# Designing a minibinder against a DinB family protein

How can a binder cover a surface that mixes charged side chains, nonpolar patches and exposed backbone? Burying nonpolar atoms generally helps, but polar groups that give up water need new partners. Here an 86-residue minibinder faces that problem on a DinB family protein from candidate division Zixibacteria.

Target sequence: MNEKFLSPKQLFSYLEEIHKLNLAALELVPSDRLNYRPVKELYSLGDLFKHLYANQKFYITVAKLGKMNISDYKKFMAESPETKEDLRQYLLSTFSETKELFKDEKIFSKKISTIAGIRSVFHLFIGELEHQIHHLAQIYTYVRMLGIKPPDSGYFMGIESK

Starting binder: MSEPEFQFRARSYLRKVANIIRQSVRNDKLDEDSFELLMEELKQVFLGYLVEAKNPEFIKRFRRMYEDLERELRELFREAIRKRNS

Predicted structure:
């Protein structure tokens, strides 16, 4: 089967749509509720937003370097935005880097030796999209648990907001 | 999302993360800190779905699935460490 796969431009469009939803969800959460966890062992809501974009920073770095270093993952996962404003800027600055990366479409066919095998940069960002969708759904669950109505996720995401 | 769709997604994503960890242990020389970071991801996926789960039979089976995966992956990592030291 020779079915066409998504282009980097289409992939970016999905990532951008999710990014807007992440920002909208963050704005709905009062600053003093960012430390909320449904259970003790889960990430807090604030940590969840940070974790999501630290992972994106990691894949941006992998794409730029042409190789995957676990030390970069450790470094980004250890970052700790302290305030809602810090977190907002973390999301904005990280996605700005993603936007710049997607201007160079040639990079996405590069093959990277990853800890889980060889993957193209494009396949890494398909995994990033899946990770983003997974955690957006989780963010929506947290937001609903706080009694807040999450943003309408639109047709493609289909994540329940009502 | 329907209950069958939720259950399928939860199991599928947990398995996907577990497979990535399994491949990583087999394909790379992970230090303990890196392995524990990956295992924390597995736990976060498990708990994230668990707090949303409504069906008691699914909760029981999903918890067992997570426990089995955790045990397998930790044993695999211990074996990998033992081989490096031999």
């Amino acid at each position: 089967m020779n079915e066409k796969f998504l282009s980097p431009k289409q992939l970016f469009s999905y990532l951008e749509e999710i990014h807007k939803l992440n920002l909208a969800a963050l704005e709905l959460v009062p600053s003093d509720r960012l430390n909320y966890r449904p259970v003790k062992e889960l990430y807090s809501l604030g940590d969840l937003f940070k974790h999501l974009y630290a992972n994106q920073k990691f894949y941006i770095t992998v794409a730029k370097l042409g190789k995957m270093n676990i030390s970069d993952y450790k470094k980004f996962m250890a970052e700790s935005p302290e305030t809602k404003e810090d977190l907002r800027q973390y999301l904005l600055s990280t996605f700005s880097e993603t936007k710049e990366l997607f201007k160079d479409e040639k990079i996405f066919s590069k093959k990277i030796s990853t800890i889980a095998g060889i993957r193209s940069v494009f396949h890494l960002f398909i995994g990033e999209l899946e990770h983003q969708i997974h955690h957006l759904a989780q963010i929506y669950t947290y937001v609903r648990m706080l009694g807040i109505k999450p943003p309408d996720s639109g047709y493609f995401m289909g994540i329940e907001s009502k | 999302m329907s209950e069958p769709e939720f259950q399928f997604r939860a199991r599928s994503y947990l398995r996907k993360v577990a497979n990535i960890i399994r491949q990583s242990v087999r394909n790379d020389k992970l230090d303990e800190d890196s392995f524990e970071l990956l295992m924390e991801e597995l736990k976060q996926v498990f708990l994230g779905y668990l707090v949303e789960a409504k069906n008691p039979e699914f909760i029981k089976r999903f918890r067992r699935m997570y426990e089995d995966l955790e045990r397998e992956l930790r044993e695999l990592f211990r074996e990998a460490i033992r081989k490096r030291n031999s």

Every structure and binding outcome here is computed, not measured. All mutations are in the binder, and each variant is compared with the reference, the best design so far, initially the starting binder.

## G48→Y

Is G48→Y favourable or unfavourable for binding?

Prediction: Strongly unfavourable. G48, in helix 2, only grazes target L42 and Q138. Tyrosine rests against Q138 and contacts appear elsewhere, but binder E52 loses its packing against target T141. The ring may compete for room with E52, one helical turn away.

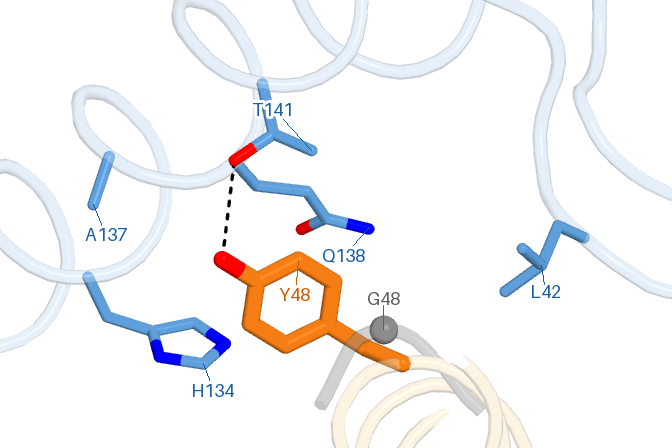
G48→Y near target L42, H134, A137, Q138 and T141, with the old side chain gray, the new one orange and target residues blue. Throughout, dashed lines are the polar contacts of just the one model drawn; the text counts only contacts that most of the models share.

## E52→H

If E52→H were the only difference from the reference, would binding remain the same?

Prediction: No, it would decrease. Both side chains lie against target T141 from helix 2, but only glutamate hydrogen-bonds to it. Histidine seems to give up that bond while still taking up space.

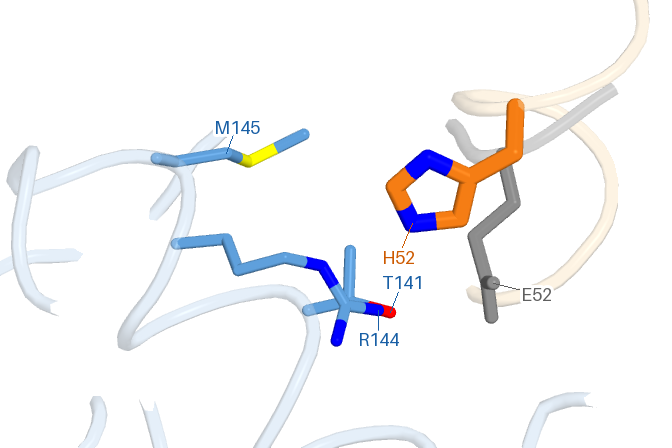
E52→H beside target T141, R144 and M145.

## Q44→G

Is binding lost with Q44→G?

Prediction: Yes, binding declines sharply. Q44, in helix 2, hydrogen-bonds to the backbone of target E41 and Y43 and nestles against L42 and Y43. The variant cannot be placed reliably on the target. Glycine probably removes an anchor to this loop, and may also loosen the helix.

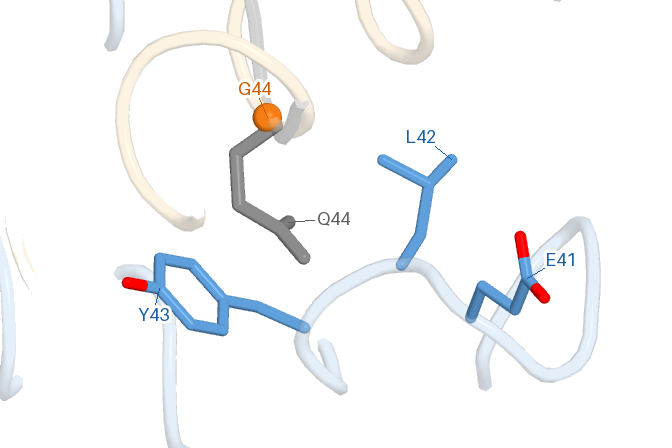
Q44→G, overlaid on the reference pose, with target E41, L42 and Y43.

## D28→L

Is D28→L expected to be affinity-enhancing or affinity-reducing?

Prediction: Neither, so the reference stands. In the binder's loop, leucine settles against target I115, which aspartate hardly reaches. Other contacts come and go, with binder I20 gaining I115 and S24 losing it, so the changes may cancel.

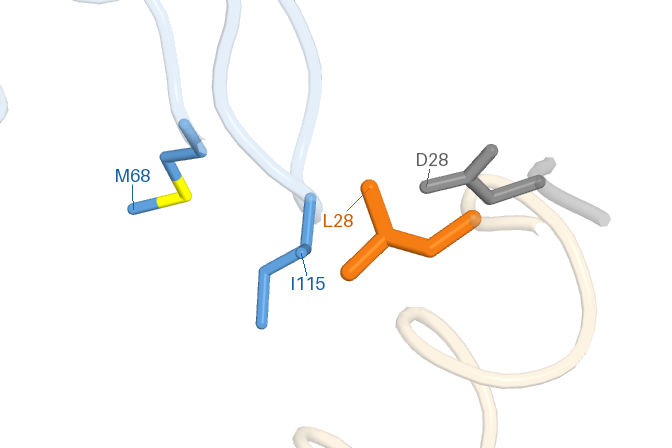
D28→L beside target M68 and I115.

## Y13→A

Would you keep the Y13→A variant or drop it?

Prediction: Drop it; binding suffers badly. Y13, in helix 1, lies across target E130 and H134. Alanine makes no lasting contact, presumably because a methyl group cannot span the gap.

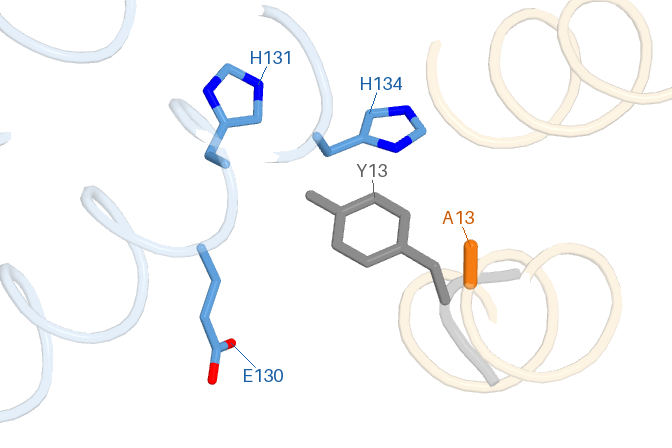
Y13→A facing target E130, H131 and H134.

## N27→D + L38→K + E40→R

State whether N27→D + L38→K + E40→R is favourable or unfavourable for binding.

Prediction: Unfavourable. Position 27 in helix 1 and position 40 in helix 2 stay at the fringe of the interface, while position 38 goes from brushing target I115 to resting on target Y73. Despite some new packing elsewhere, binder E41 loses its hydrogen bond to target H51. The cost cannot be assigned to any one of these charge changes.

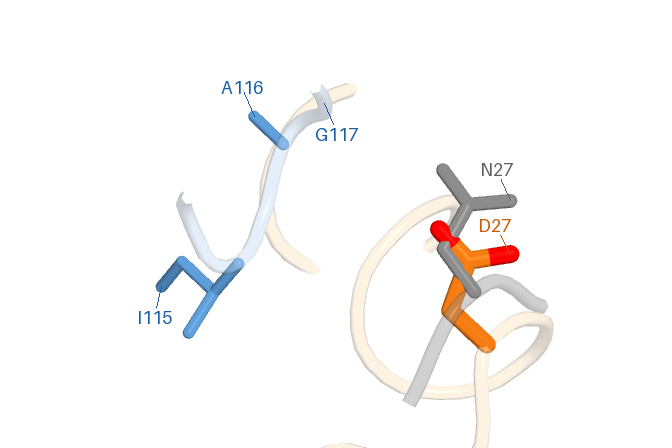
N27→D near target I115, A116 and G117.

## Y13→S

With Y13→S as the only change, would binding remain the same?

Prediction: No, it would decrease greatly. The ring's contacts with target E130 and H134 vanish, and binder Q23 comes away from target A116. A hydroxyl on a short side chain appears to be no substitute for tyrosine.

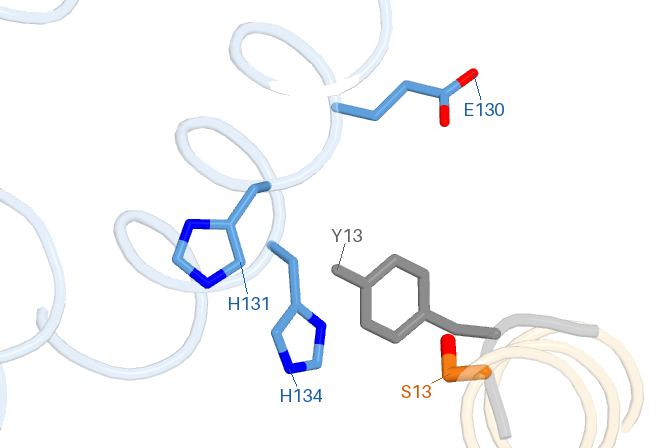
Y13→S facing target E130, H131 and H134.

## Y13→H + D28→Y + K43→R

Is binding lost with Y13→H + D28→Y + K43→R?

Prediction: Yes, it declines steeply. Two marginal positions gain contacts: Y28 meets target I70, T114 and I115 and hydrogen-bonds to the I115 backbone, while R43 in helix 2 leans on target E41. However, H13 retains only target H134, which binder Y49 no longer packs against. Losses around position 13 may outweigh the gains, though this variant cannot separate them.

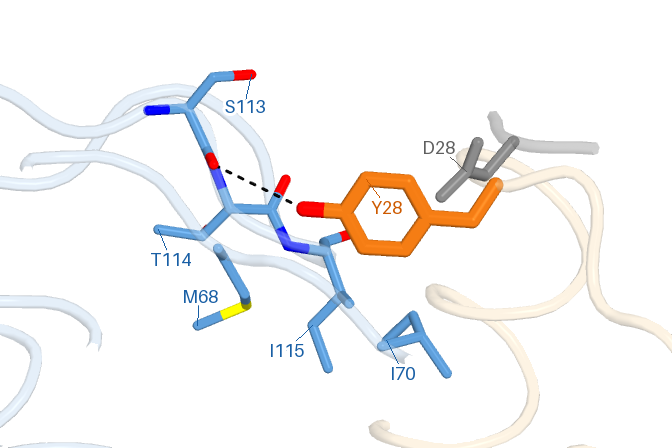
D28→Y among target M68, I70, S113, T114 and I115.

## N27→D + K43→V + L47→I

Is N27→D + K43→V + L47→I expected to enhance or reduce affinity?

Prediction: To reduce it greatly. In the reference, L47 of helix 2 sits against target E41 and L42, while binder N27 and K43 make only glancing contact. The variant has no dependable pose, so contacts cannot explain the result. Valine and isoleucine, both branched near the backbone, might suit the helix poorly.

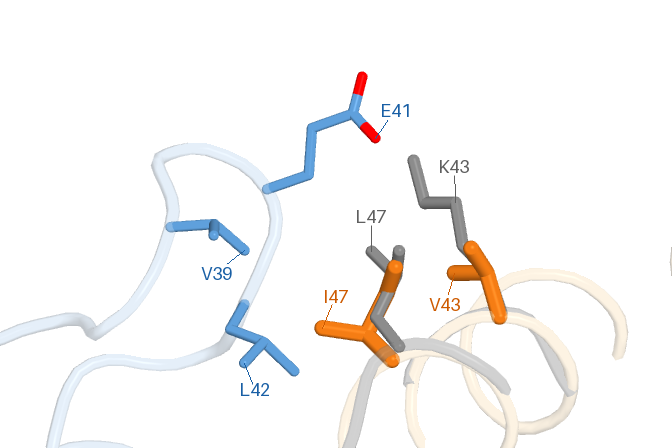
L47→I + K43→V, overlaid on the reference pose, with target V39, E41 and L42.

## K16→E + N27→G + Y49→F

Would you keep or drop K16→E + N27→G + Y49→F?

Prediction: Drop it; binding suffers. K16, in helix 1, forms a salt bridge with target E130, and glutamate puts a like charge there instead. G27 has no stable contact. F49, in helix 2, stays against target H134 but lacks tyrosine's hydrogen bond to it. Repulsion is a plausible cause, though any of the mutations could contribute.

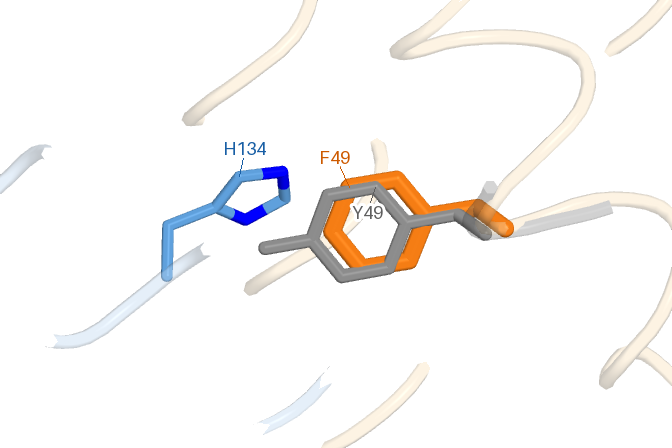
Y49→F beside target H134.

## Y13→H

If Y13→H were the only difference, would binding remain the same?

Prediction: No, it would decrease. Histidine holds target H134 but loses E130, and binder Y49 again stops packing against H134. The penalty is milder than with alanine or serine, suggesting that a smaller ring does part of tyrosine's job.

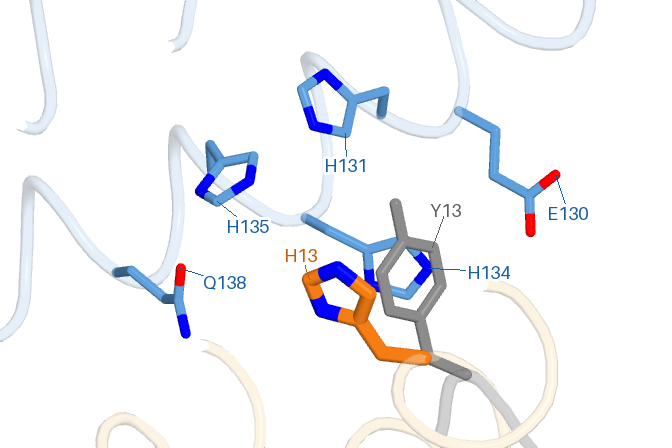
Y13→H with target E130, H131, H134, H135 and Q138.

## I20→F

Is binding lost with I20→F?

Prediction: No, it is gained, and this variant becomes the reference. I20, in helix 1, scarcely reaches target A116, whereas phenylalanine covers both I115 and A116. The larger side chain probably fills a gap over this nonpolar patch. Binder K43 and V45 also gain contact with target E41 and H134, respectively.

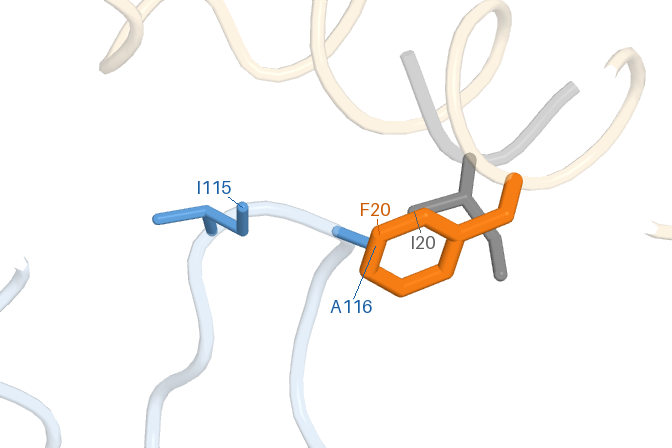
I20→F beside target I115 and A116.

## S34→D

Is S34→D expected to be affinity-enhancing or affinity-reducing?

Prediction: Enhancing, so D34 joins F20 in the reference. Like serine, this helix 2 aspartate touches target I70, but it adds a salt bridge to target K74, which binder D31 gives up. Position 34 may be the better place for that lysine's partner. Binder V51 also picks up target P38.

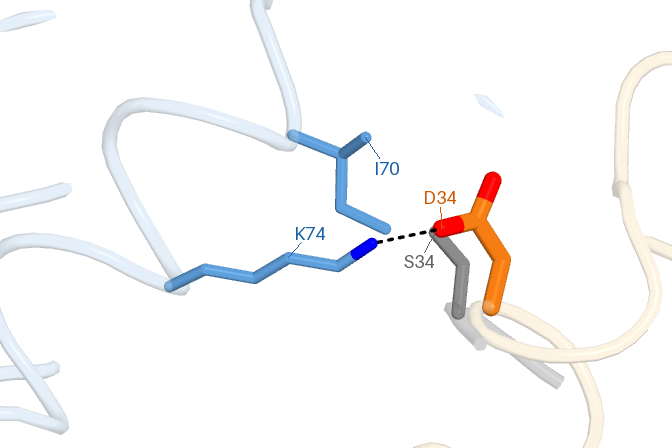
S34→D beside target I70 and K74.

## Q23→E + K29→A + G48→Y

Would you keep or drop Q23→E + K29→A + G48→Y?

Prediction: Drop it; binding suffers severely. Unlike glycine, Y48 lies against target H134, Q138 and T141 and hydrogen-bonds to T141 and the A137 backbone. In the binder's loop, A29 gains target I115. But position 23 in helix 1 loses its hydrogen bond to target R119, and binder N27 releases target T114, I115 and A116. New contacts around one residue need not improve the whole design.

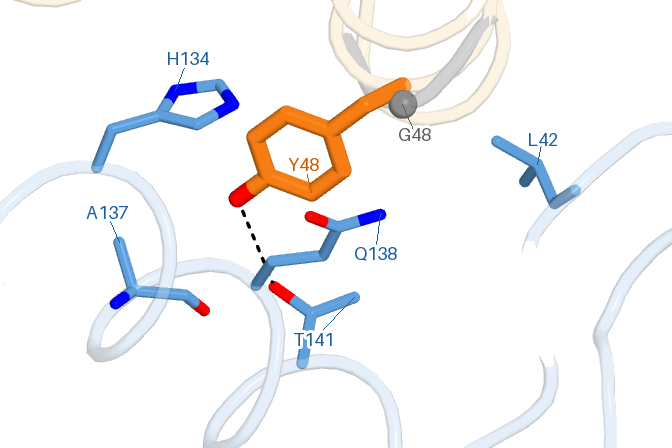
G48→Y among target L42, H134, A137, Q138 and T141.

## G48→Y

With F20 and D34 in place, is G48→Y favourable or unfavourable for binding?

Prediction: Strongly unfavourable. Tyrosine reaches target H134, Q138 and T141 and hydrogen-bonds to T141, while binder E52 loses its own bond to that threonine and binder V51 leaves target P38. This again suggests that Y48 and E52 compete.

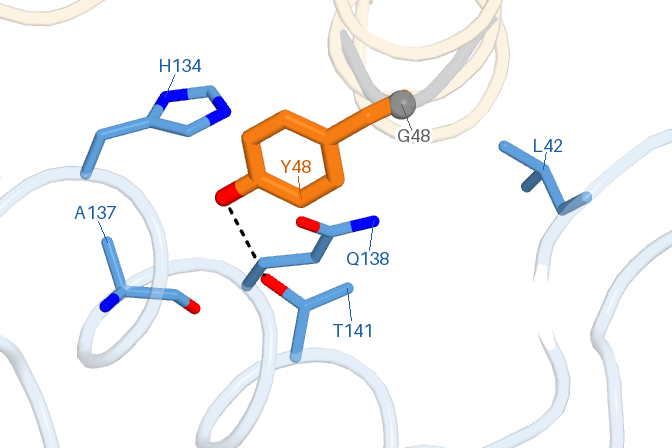
G48→Y with target L42, H134, A137, Q138 and T141.

## Q23→E + G48→Y + E52→A

If Q23→E + G48→Y + E52→A were the only differences, would binding remain the same?

Prediction: No, it would increase, and all three mutations enter the reference. A52 largely vacates target T141. Y48 hydrogen-bonds to that threonine and the target A137 backbone, and fits against H134, Q138 and T141. Binder E23 trades glutamine's contacts for a salt bridge with target R119, while binder Y49 loses its hydrogen bond to H134. Every unfavourable Y48 variant retains E52, so alanine probably makes room for the ring, although E52→A is not tested alone.

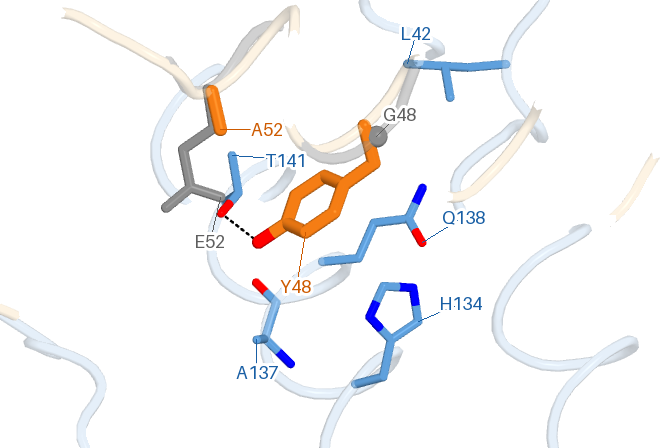
G48→Y + E52→A with target L42, H134, A137, Q138 and T141.

## Y48→G

Is binding lost with Y48→G?

Prediction: Yes, binding declines, so Y48 stays. Glycine gives up the ring's packing and hydrogen bonds and merely skims target L42 and Q138, though binder Y49 recovers its bond to target H134. This reversal isolates the tyrosine: alongside E23 and A52, it contributes to predicted binding.

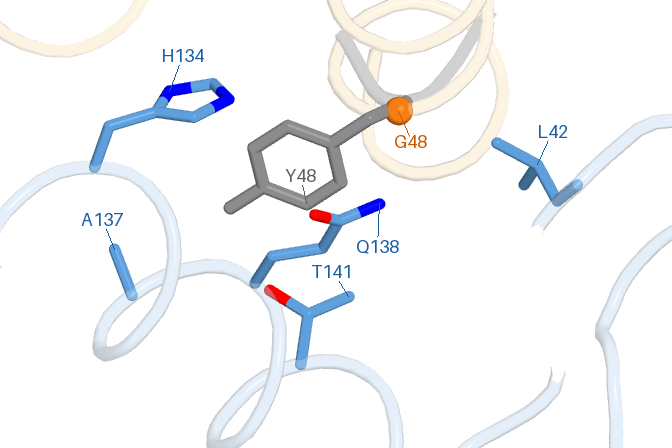
Y48→G near target L42, H134, A137, Q138 and T141.

## K16→R + S24→M + E41→Y

Is K16→R + S24→M + E41→Y expected to enhance or reduce affinity?

Prediction: To reduce it greatly. R16 abandons the salt bridge with target E130 for target Y59, G127 and H131. M24, in helix 1, moves from target I115 to N69 and I70. Binder Y41, in helix 2, exchanges a hydrogen bond to target Y43 for one to H131 and rests on H51. The pose shifts, pulling F20 off its nonpolar patch and parting E23 from target R119. The combined bulk may be what displaces the binder.

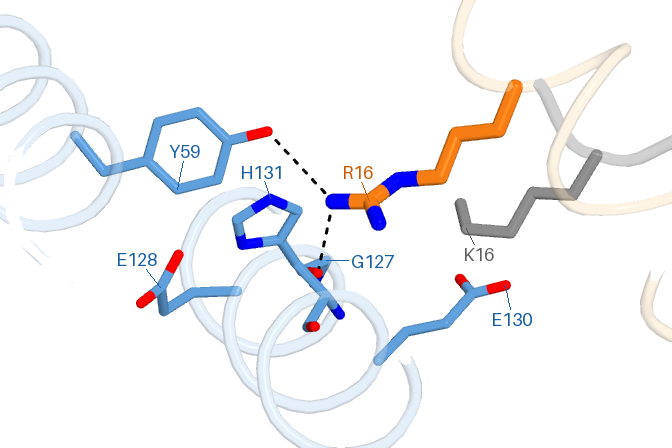
K16→R among target Y59, G127, E128, E130 and H131.

## What this target wants from a binder

The best design overall carries I20→F + Q23→E + S34→D + G48→Y + E52→A. Its interface is confidently modelled, and it is predicted to bind far better than the starting binder.

Final binder: MSEPEFQFRARSYLRKVANFIRESVRNDKLDEDDFELLMEELKQVFLYYLVAAKNPEFIKRFRRMYEDLERELRELFREAIRKRNS

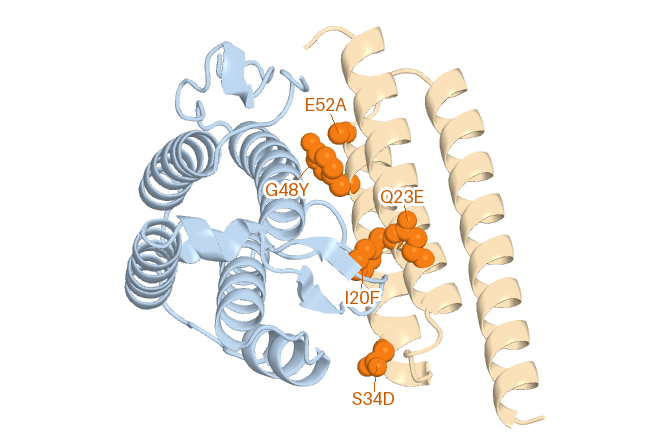
The final complex, with the target pale blue, the binder pale orange and side chains that differ from the start as orange spheres.

On binder helix 1, the predictions favour large aromatic side chains: Y13 against target H134, and F20 over target I115 and A116. On helix 2, they favour Q44 bonding to the backbone of target E41 and Y43, with nonpolar L47 and V51 along the same loop. The preferred design also matches charges, pairing binder K16, E23 and D34 with target E130, R119 and K74, respectively, although only D34 is tested alone.

Binder positions 48 and 52 are best chosen together: tyrosine at 48 is favoured with alanine at 52, but strongly disfavoured with glutamate there. The predictions also argue against shrinking Y13, removing the Q44 side chain, and combinations that put a negative charge beside target E130 or add bulk at binder positions 16, 24 and 41 at once.